# A nanobody interface with a bacterial metal-dependent transcriptional regulator

The starting design is a 116-residue nanobody (VHH) set against a bacterial metal-dependent transcriptional regulator. All structures and binding effects here are computed predictions, not experimental findings. Numbering runs sequentially along each chain and follows no antibody scheme.

Target: MVENRLSSGLEDYLECIYNNIQNKGSVKAIDISRELNVSRASVTDALKRLASKGYISYERYGKINLLDTGIEKSQTVIEKHQILTTFFEKILKLSKKEATENACRIEHVITENAFTQLKRFLND

Starting design: QLQLVESGGGLVQAGGSLRLSCTASGSAYLMGWFRQGPGKEREFVAVINLNSGKTYYVDSVKGRFTISRDNAKNTLYLQMNSLKSEDTAVYYCAAFDWDSMDWKYWGKGTRVTVSS

Predicted starting complex, target first:
């Protein structure tokens, strides 16, 4: 059985792609490289992996587009980030910096049931 | 659990055509085709959003392959035209699972061999 789950690193790339498309209408490899503080070669490898896993469409020198799978995955990761940040900041009284840091670490690995229960706790 | 069964693979000469079929035991909203060539990793080929009808293809098959579905028969198709030797692979039908946000459901694959 081929492993099909995205790594936390690839989810970070996908989120970066999503945010840039939403904010700027498009995304460039150099912007991803700068935002994630990684080499252009690492960006190219990540784009190829995301494409081969069916989350983006990408060809060498071509446009980067999100597939519907990529949109849904990105939106879910972003929602998890927002809910986790709120929990750490509002309930646990962490600084914004520490709340964001922990949200980034946890958003990729929290189970769906745990996330659902967390949302219920926050009255969603 | 959603079960997927592919059929339609075989041996075909370069330039020829083949249609792959995939029957599903239930409903899905995002379905696609992947392929794995000899000694290579499985790679995305095409996807269809069954609600909107929107499709995407990897560039190497664009204009040659068409993904479609017969909703009445719950069957996904991949029409493959102008086949090339590089298209030789085991082709897998897959369905995206919204709960896990992963390509979770896979068929066993159907082999396509393109001879020169």
């Amino acid at each position: 059985m081929v492993e099909n789950r995205l790594s936390s690193g690839l989810e970070d790339y996908l989120e970066c792609i999503y945010n840039n498309i939403q904010n700027k209408g498009s995304v460039k490899a150099i912007d991803i490289s700068r935002e994630l503080n990684v080499s252009r070669a690492s960006v190219t490898d990540a784009l190829k992996r995301l494409a081969s896993k069916g989350y983006i469409s990408y060809e060498r020198y071509g446009k980067i587009n999100l597939l519907d799978t990529g949109i849904e995955k990105s939106q879910t990761v972003i929602e998890k980030h927002q809910i986790l940040t709120t929990f750490f900041e509002k309930i646990l009284k962490l600084s914004k910096k520490e709340a964001t840091e922990n949200a980034c670490r946890i958003e990729h690995v929290i189970t769906e049931n745990a996330f659902t229960q967390l949302k219920r706790f926050l009255n969603d | 659990q959603l079960q997927l069964v592919e059929s339609g693979g075989g041996l075909v000469q370069a330039g020829g055509s083949l249609r792959l079929s995939c029957t599903a035991s239930g409903s899905a909203y995002l379905m696609g085709w992947f392929r794995q060539g000899p000694g290579k990793e499985r790679e995305f080929v095409a996807v269809i959003n069954l609600n909107s009808g929107k499709t995407y293809y990897v560039d190497s098959v664009k204009g040659r392959f068409t993904i479609s579905r017969d909703n009445a028969k719950n069957t996904l198709y991949l029409q493959m035209n102008s086949l090339k030797s590089e298209d030789t692979a085991v082709y897998y039908c897959a369905a995206f699972d919204w709960d896990s946000m992963d390509w979770k459901y896979w068929g066993k694959g159907t082999r396509v061999t393109v001879s020169s």

Binder F96 and W103 rest against target Y55 and T69. Binder M101 lies along a target helix at E72, K73 and T76, while binder D102 forms a salt bridge with target K73. Binder L30, N49 and K54 gather around target D68, and binder F44 makes a backbone-to-backbone hydrogen bond with target S52.

## The CDR3 loop over target Y55 and K73

The first design combines F96T, S100Y, M101T and D102Q, and its predicted binding is weaker than that of the running best, here the starting design. It has no reliable pose, so its new contacts are unknown. The threonines offer less nonpolar surface than the residues they replace, and glutamine lacks the charge that pairs with target K73. Any of these losses could contribute.

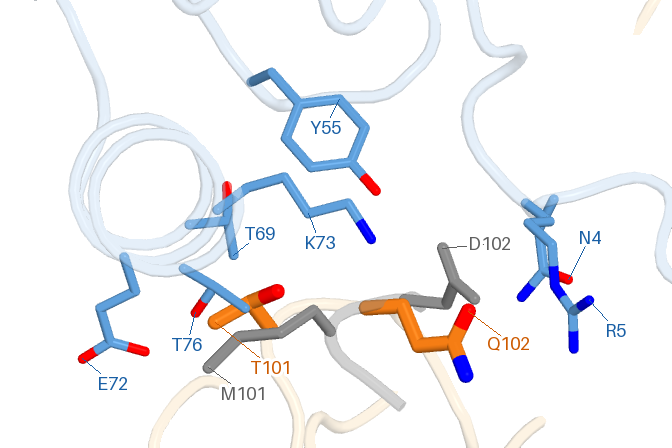
M101T and D102Q near target R5, Y55 and K73, with old side chains gray, new ones orange and target residues blue. Here and below, any dashes link polar atoms that lie close in one sampled model; the description keeps to bonds found in a majority of the models.

M101L, D102E and W103Y likely make a looser binder than the running best. Its placement is uncertain, although each substitution is conservative. Binder W103 hydrogen-bonds to the backbone of target K53, and tyrosine may be unable to do that while also covering target Y55 and T69.

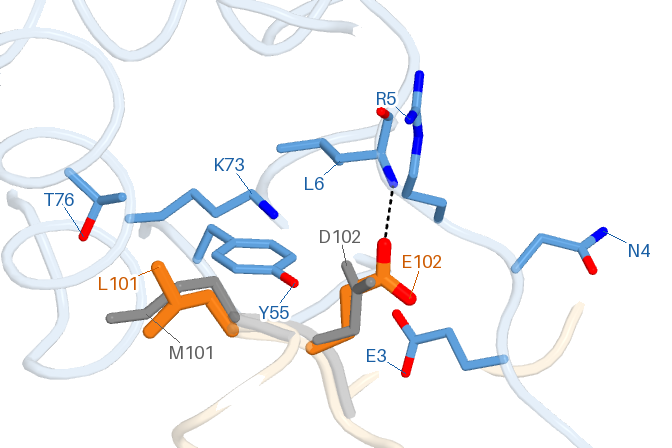
D102E and M101L with target R5, Y55, K73 and T76.

After N49D, F96W and W103F, the binder is predicted to hold the target more loosely than the running best does. No dependable pose emerges. Binder N49 hydrogen-bonds to target D68, so aspartate could bring two negative charges together. Swapping the aromatic rings may also spoil their fit against target Y55 and T69.

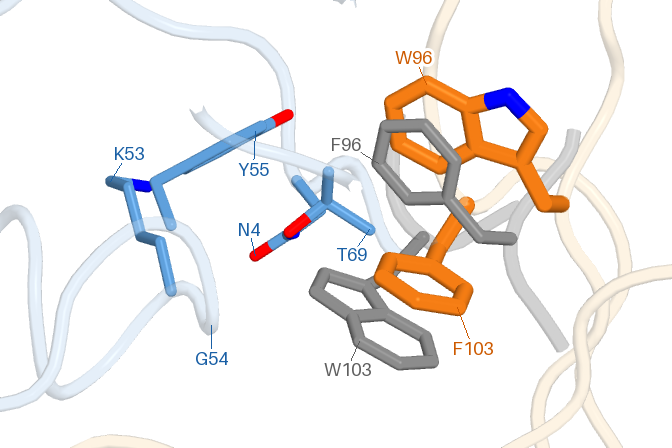
W103F and F96W beside target K53, Y55 and T69.

Next comes M101L alone, and its modelled binding is weaker than that of the running best. This single substitution is enough to leave the pose in doubt. The flexible, unbranched methionine may follow target E72, K73 and T76 more easily than the shorter, forked leucine, which suggests that hydrophobicity alone is insufficient here.

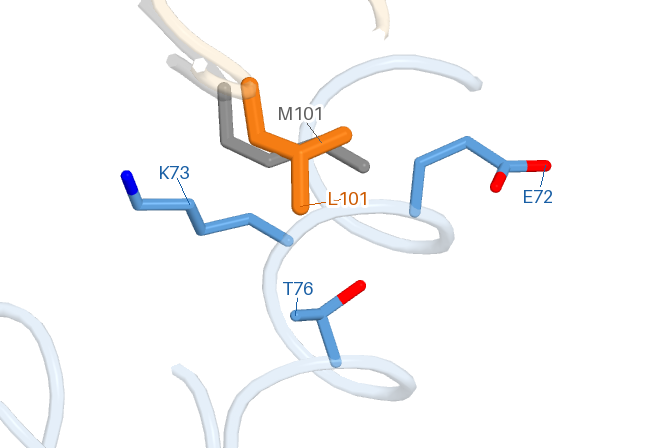
M101L with target E72, K73 and T76.

Y56M, F96T, W98R and M101W together are expected to loosen binding relative to the running best. The design cannot be placed with confidence. It gives up the rings that meet target L67 (binder Y56) and target Y55 and T69 (binder F96), a plausible cost. Binder W98 only grazes target E72, so it has less contact to lose.

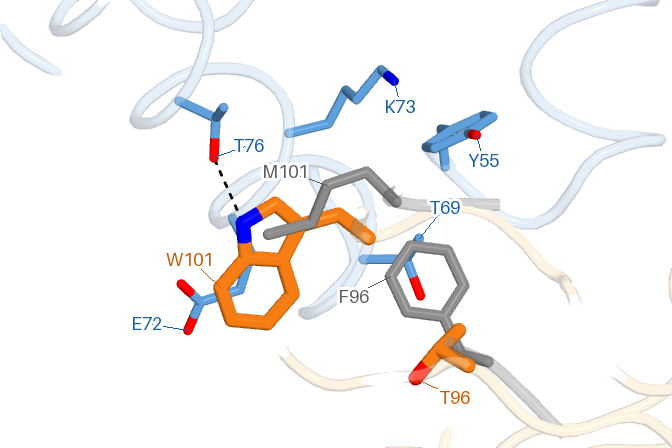
M101W and F96T among target Y55, T69, E72 and K73.

With F96H, M101N, D102E and W103Q, the binder's computed grip is looser than that of the running best. The new contacts are unresolved, but three largely nonpolar side chains turn polar. They probably cover target Y55 and the neighbouring helix less well and are harder to draw out of water.

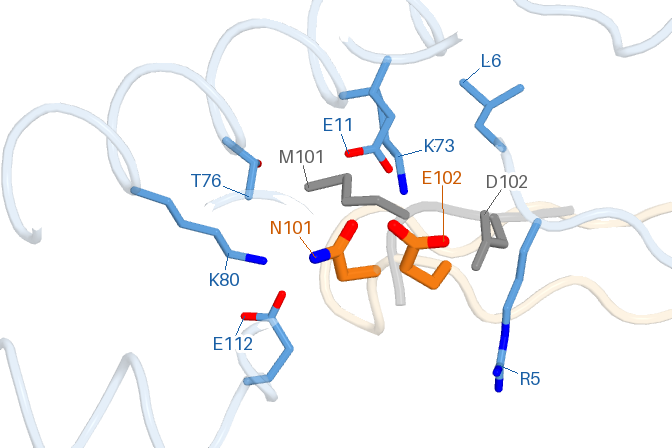
M101N and D102E, laid onto the earlier design's pose, near target R5, K73 and T76.

For the F96T, S100A and D102P design, predicted binding is weaker than that of the running best, which remains the starting design. Again the pose is unsettled. Proline can reproduce neither the aspartate's salt bridge with target K73 nor side-chain hydrogen bonding, and it constrains the backbone. Losing the ring of binder F96 may matter just as much.

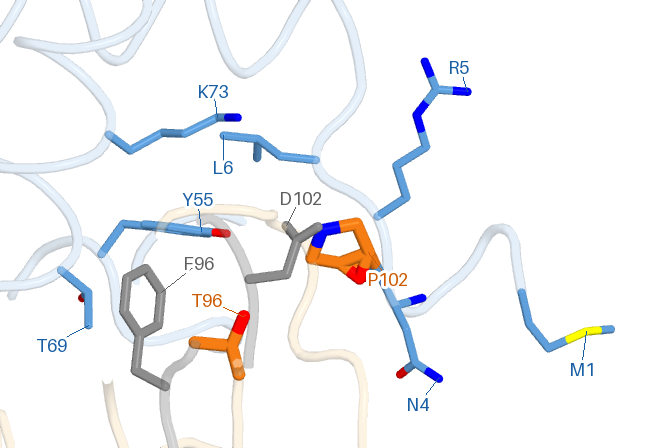
D102P and F96T with target R5, Y55, T69 and K73.

## The target helix from D68 to T76

L30G is predicted to make a much tighter binder than the running best, and this design takes its place. Leucine touches target D68 and T69, whereas glycine makes no lasting contact. Binder M101 also loses its backbone hydrogen bond to target K73 and its contact with target T76. These losses do not explain the gain, though added backbone freedom might.

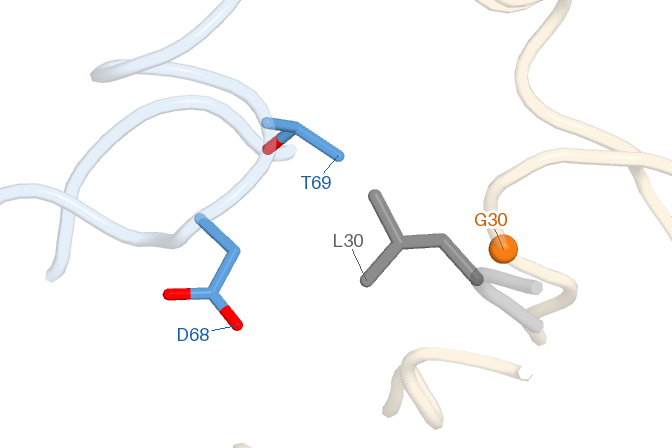
L30G beside target D68 and T69.

After A28T, K54A, S100T and M101L, the modelled binder holds on far more loosely than the running best does. Binder L101 gains backbone hydrogen bonds to target Y55 and K73, and contacts at binder positions 28 and 100 change little. However, alanine removes the salt bridge with target D68, and binder Y29 loses contact with target E72. The missing charge pair is a plausible cause, although M101L is also unfavorable by itself in the starting design.

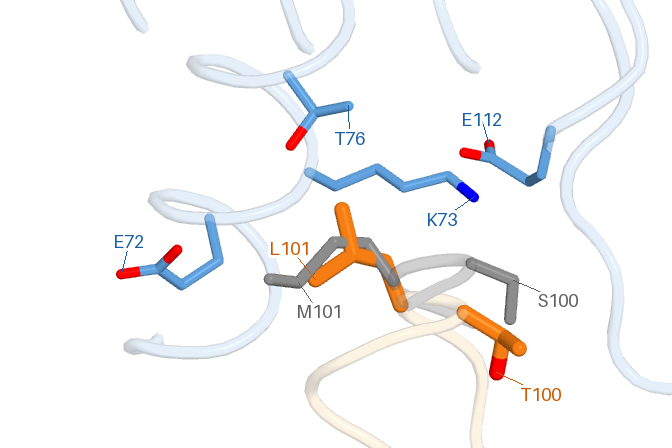
M101L and S100T with target E72, K73, T76 and E112.

The next design carries Y29R, W98K, D99N and M101Y, and its predicted binding is stronger than that of the running best. All four substitutions carry forward. Binder R29 trades tyrosine's packing against target D68 and E72 for a salt bridge with the latter, while binder Y101 reaches target T76 as well as E72 and K73. Binder K98 and N99 make little or no contact. Broader helix coverage and a more positive charge near these acids may both help.

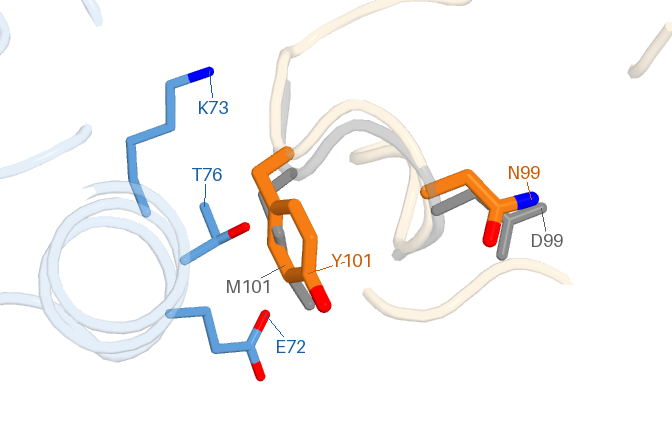
M101Y and D99N, shown with target E72, K73 and T76.

K54M, S100L, Y101H and D102T likely make the binder far looser than the running best. Binder L100 picks up target E112, H101 hydrogen-bonds to target T76, and binder K62 pairs with target E59. Yet the salt bridges from binder K54 to target D68 and from binder D102 to target K73 both disappear, and the new contacts apparently fail to compensate.

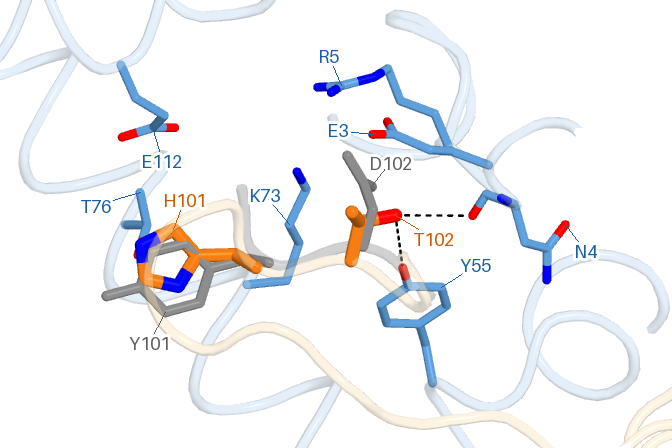
Y101H and D102T near target R5, Y55, K73 and T76.

After F96H, S100Q and Y101V, the binder is expected to hold on much more loosely than the running best does. No trustworthy pose is available. The short valine may not span the target helix as tyrosine does, and histidine brings polarity to the spot where phenylalanine meets target Y55 and T69.

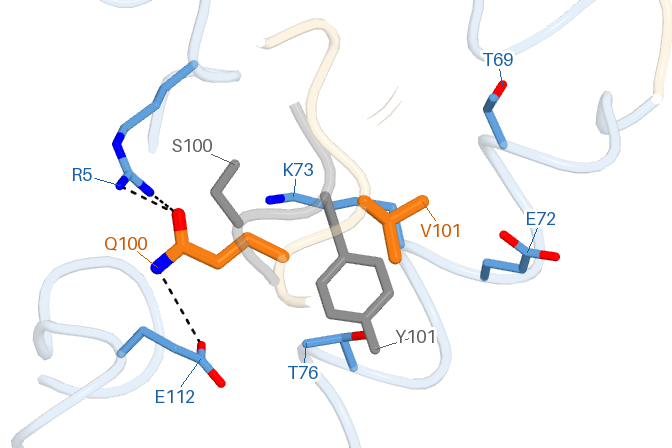
Y101V and S100Q with target E72, K73, T76 and E112.

Y101K is assessed alone, and its computed binding is on par with that of the running best, which keeps its tyrosine. Lysine lies along the same target residues, E72, K73 and T76, and adds a salt bridge with E72. Its long chain seems able to stand in for the ring, so reach and shape may count for more than aromaticity.

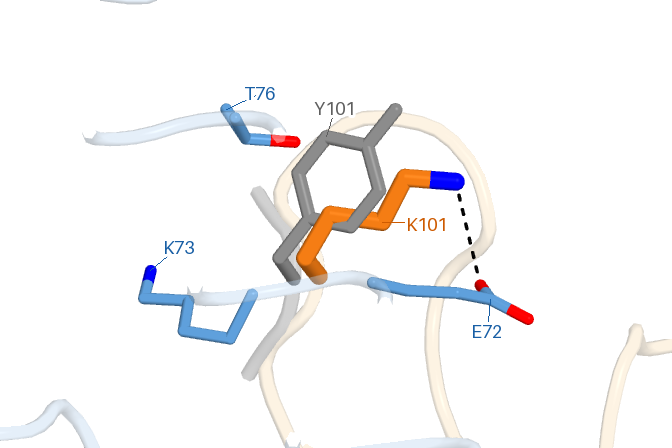
Y101K alongside target E72, K73 and T76.

R29Y, K54F, K98W and Y101M are predicted to give a far looser binder than the running best. The pose is uncertain, and the side chains that pair with target E72 and D68 are both gone. Three of these substitutions restore residues present in the L30G design, which casts suspicion on K54F without isolating it.

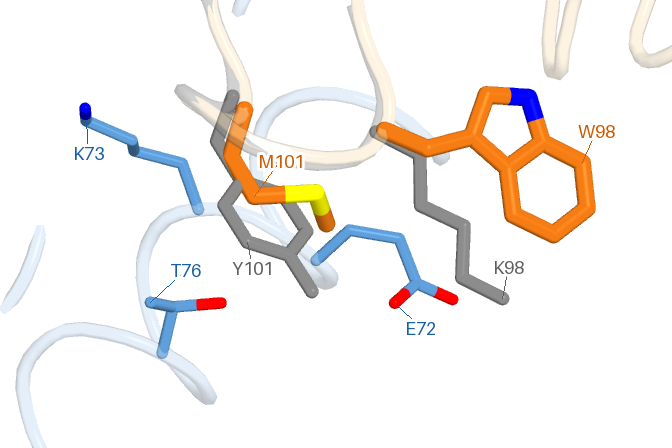
Y101M and K98W with target E72, K73 and T76.

## The target's N-terminal loop and nearby contacts

After R29F, G30I and D102Y, the binder is predicted to hold on more tightly, and this design becomes the running best. Binder F29 lies against target E72, I30 meets target D68 and T69, and Y102 covers target N4 and R5. Salt bridges with target E72 and K73 are lost, while one forms between binder K62 and target E59. The added packing may outweigh the lost charge pairs, and glycine is evidently not required at binder position 30.

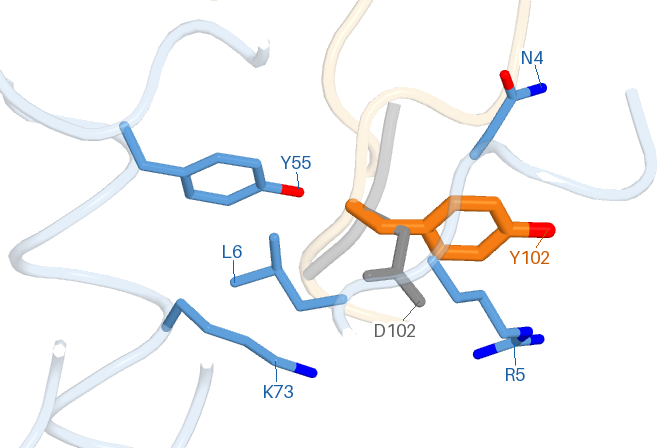
D102Y near target N4, R5, Y55 and K73.

For F29N, Y101L, Y102E and W103Y, modelled binding is weaker than that of the running best. Binder E102 restores a salt bridge with target K73, and L101 still lies along the helix. But binder N29 lets go of target E72, and Y103 keeps only target T69, losing target Y55 and the hydrogen bonds to the backbone of target K53 and G54. Those losses may dominate.

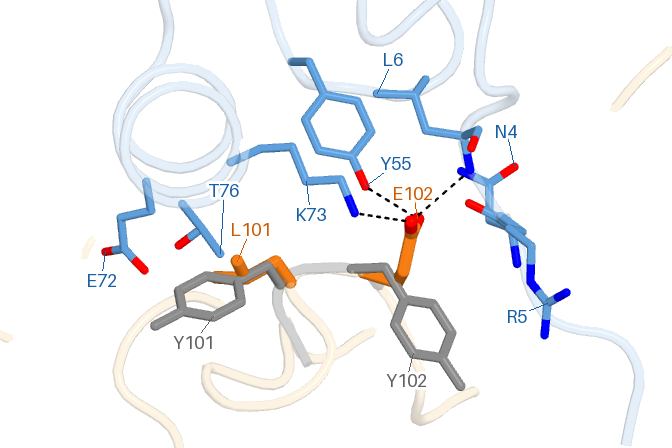
Y101L and Y102E with target R5, L6, Y55 and K73.

Y102K alone likely makes a looser binder than the running best. Tyrosine sits against target N4 and R5, whereas lysine only brushes target R5 and Y55. Binder R42 also loses its hydrogen bond to target N4. Reduced packing and a positive charge close to target R5 are both reasonable explanations.

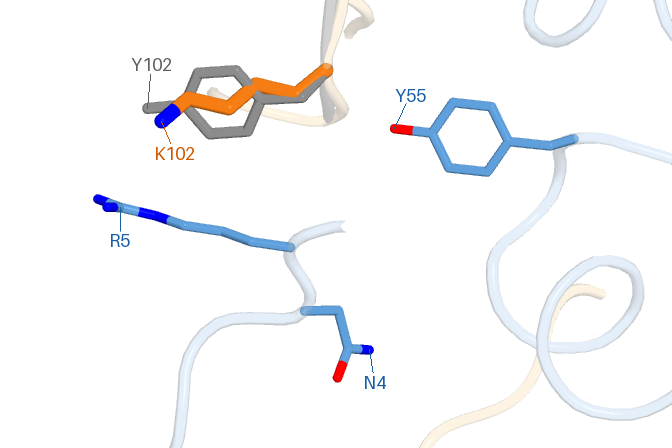
Y102K beside target N4, R5 and Y55.

## The whole interface

The best design overall is the one produced by R29F, G30I and D102Y. It differs from the start by Y29F, L30I, W98K, D99N, M101Y and D102Y, and is predicted to bind far more strongly, through a confidently modelled interface.

Final design: QLQLVESGGGLVQAGGSLRLSCTASGSAFIMGWFRQGPGKEREFVAVINLNSGKTYYVDSVKGRFTISRDNAKNTLYLQMNSLKSEDTAVYYCAAFDKNSYYWKYWGKGTRVTVSS

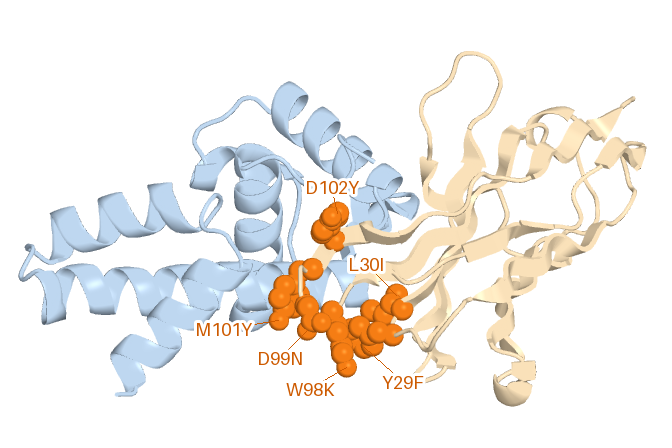
The final complex, with the target pale blue, the binder pale orange and side chains that differ from the start as orange spheres.

The predictions favor an aromatic core of binder F96 and W103 over target Y55 and T69, with binder K54 paired to target D68. Every design that replaces one of these fares worse, though always alongside other substitutions. Binder F44, N49 and Y56 keep supporting contacts with target S52, D68 and L67, respectively.

At binder position 101, the predictions favor a side chain that extends along the target helix, either tyrosine or lysine, and they disfavor leucine. At binder 102, they prefer tyrosine to lysine against target N4 and R5. Binder 29 can meet target E72 with arginine or phenylalanine, and binder 30 does well as glycine or, alongside F29 and Y102, as isoleucine. The changes to avoid, on these predictions, are making the aromatic core smaller or more polar, removing the lysine opposite target D68, and placing a positive charge beside target R5.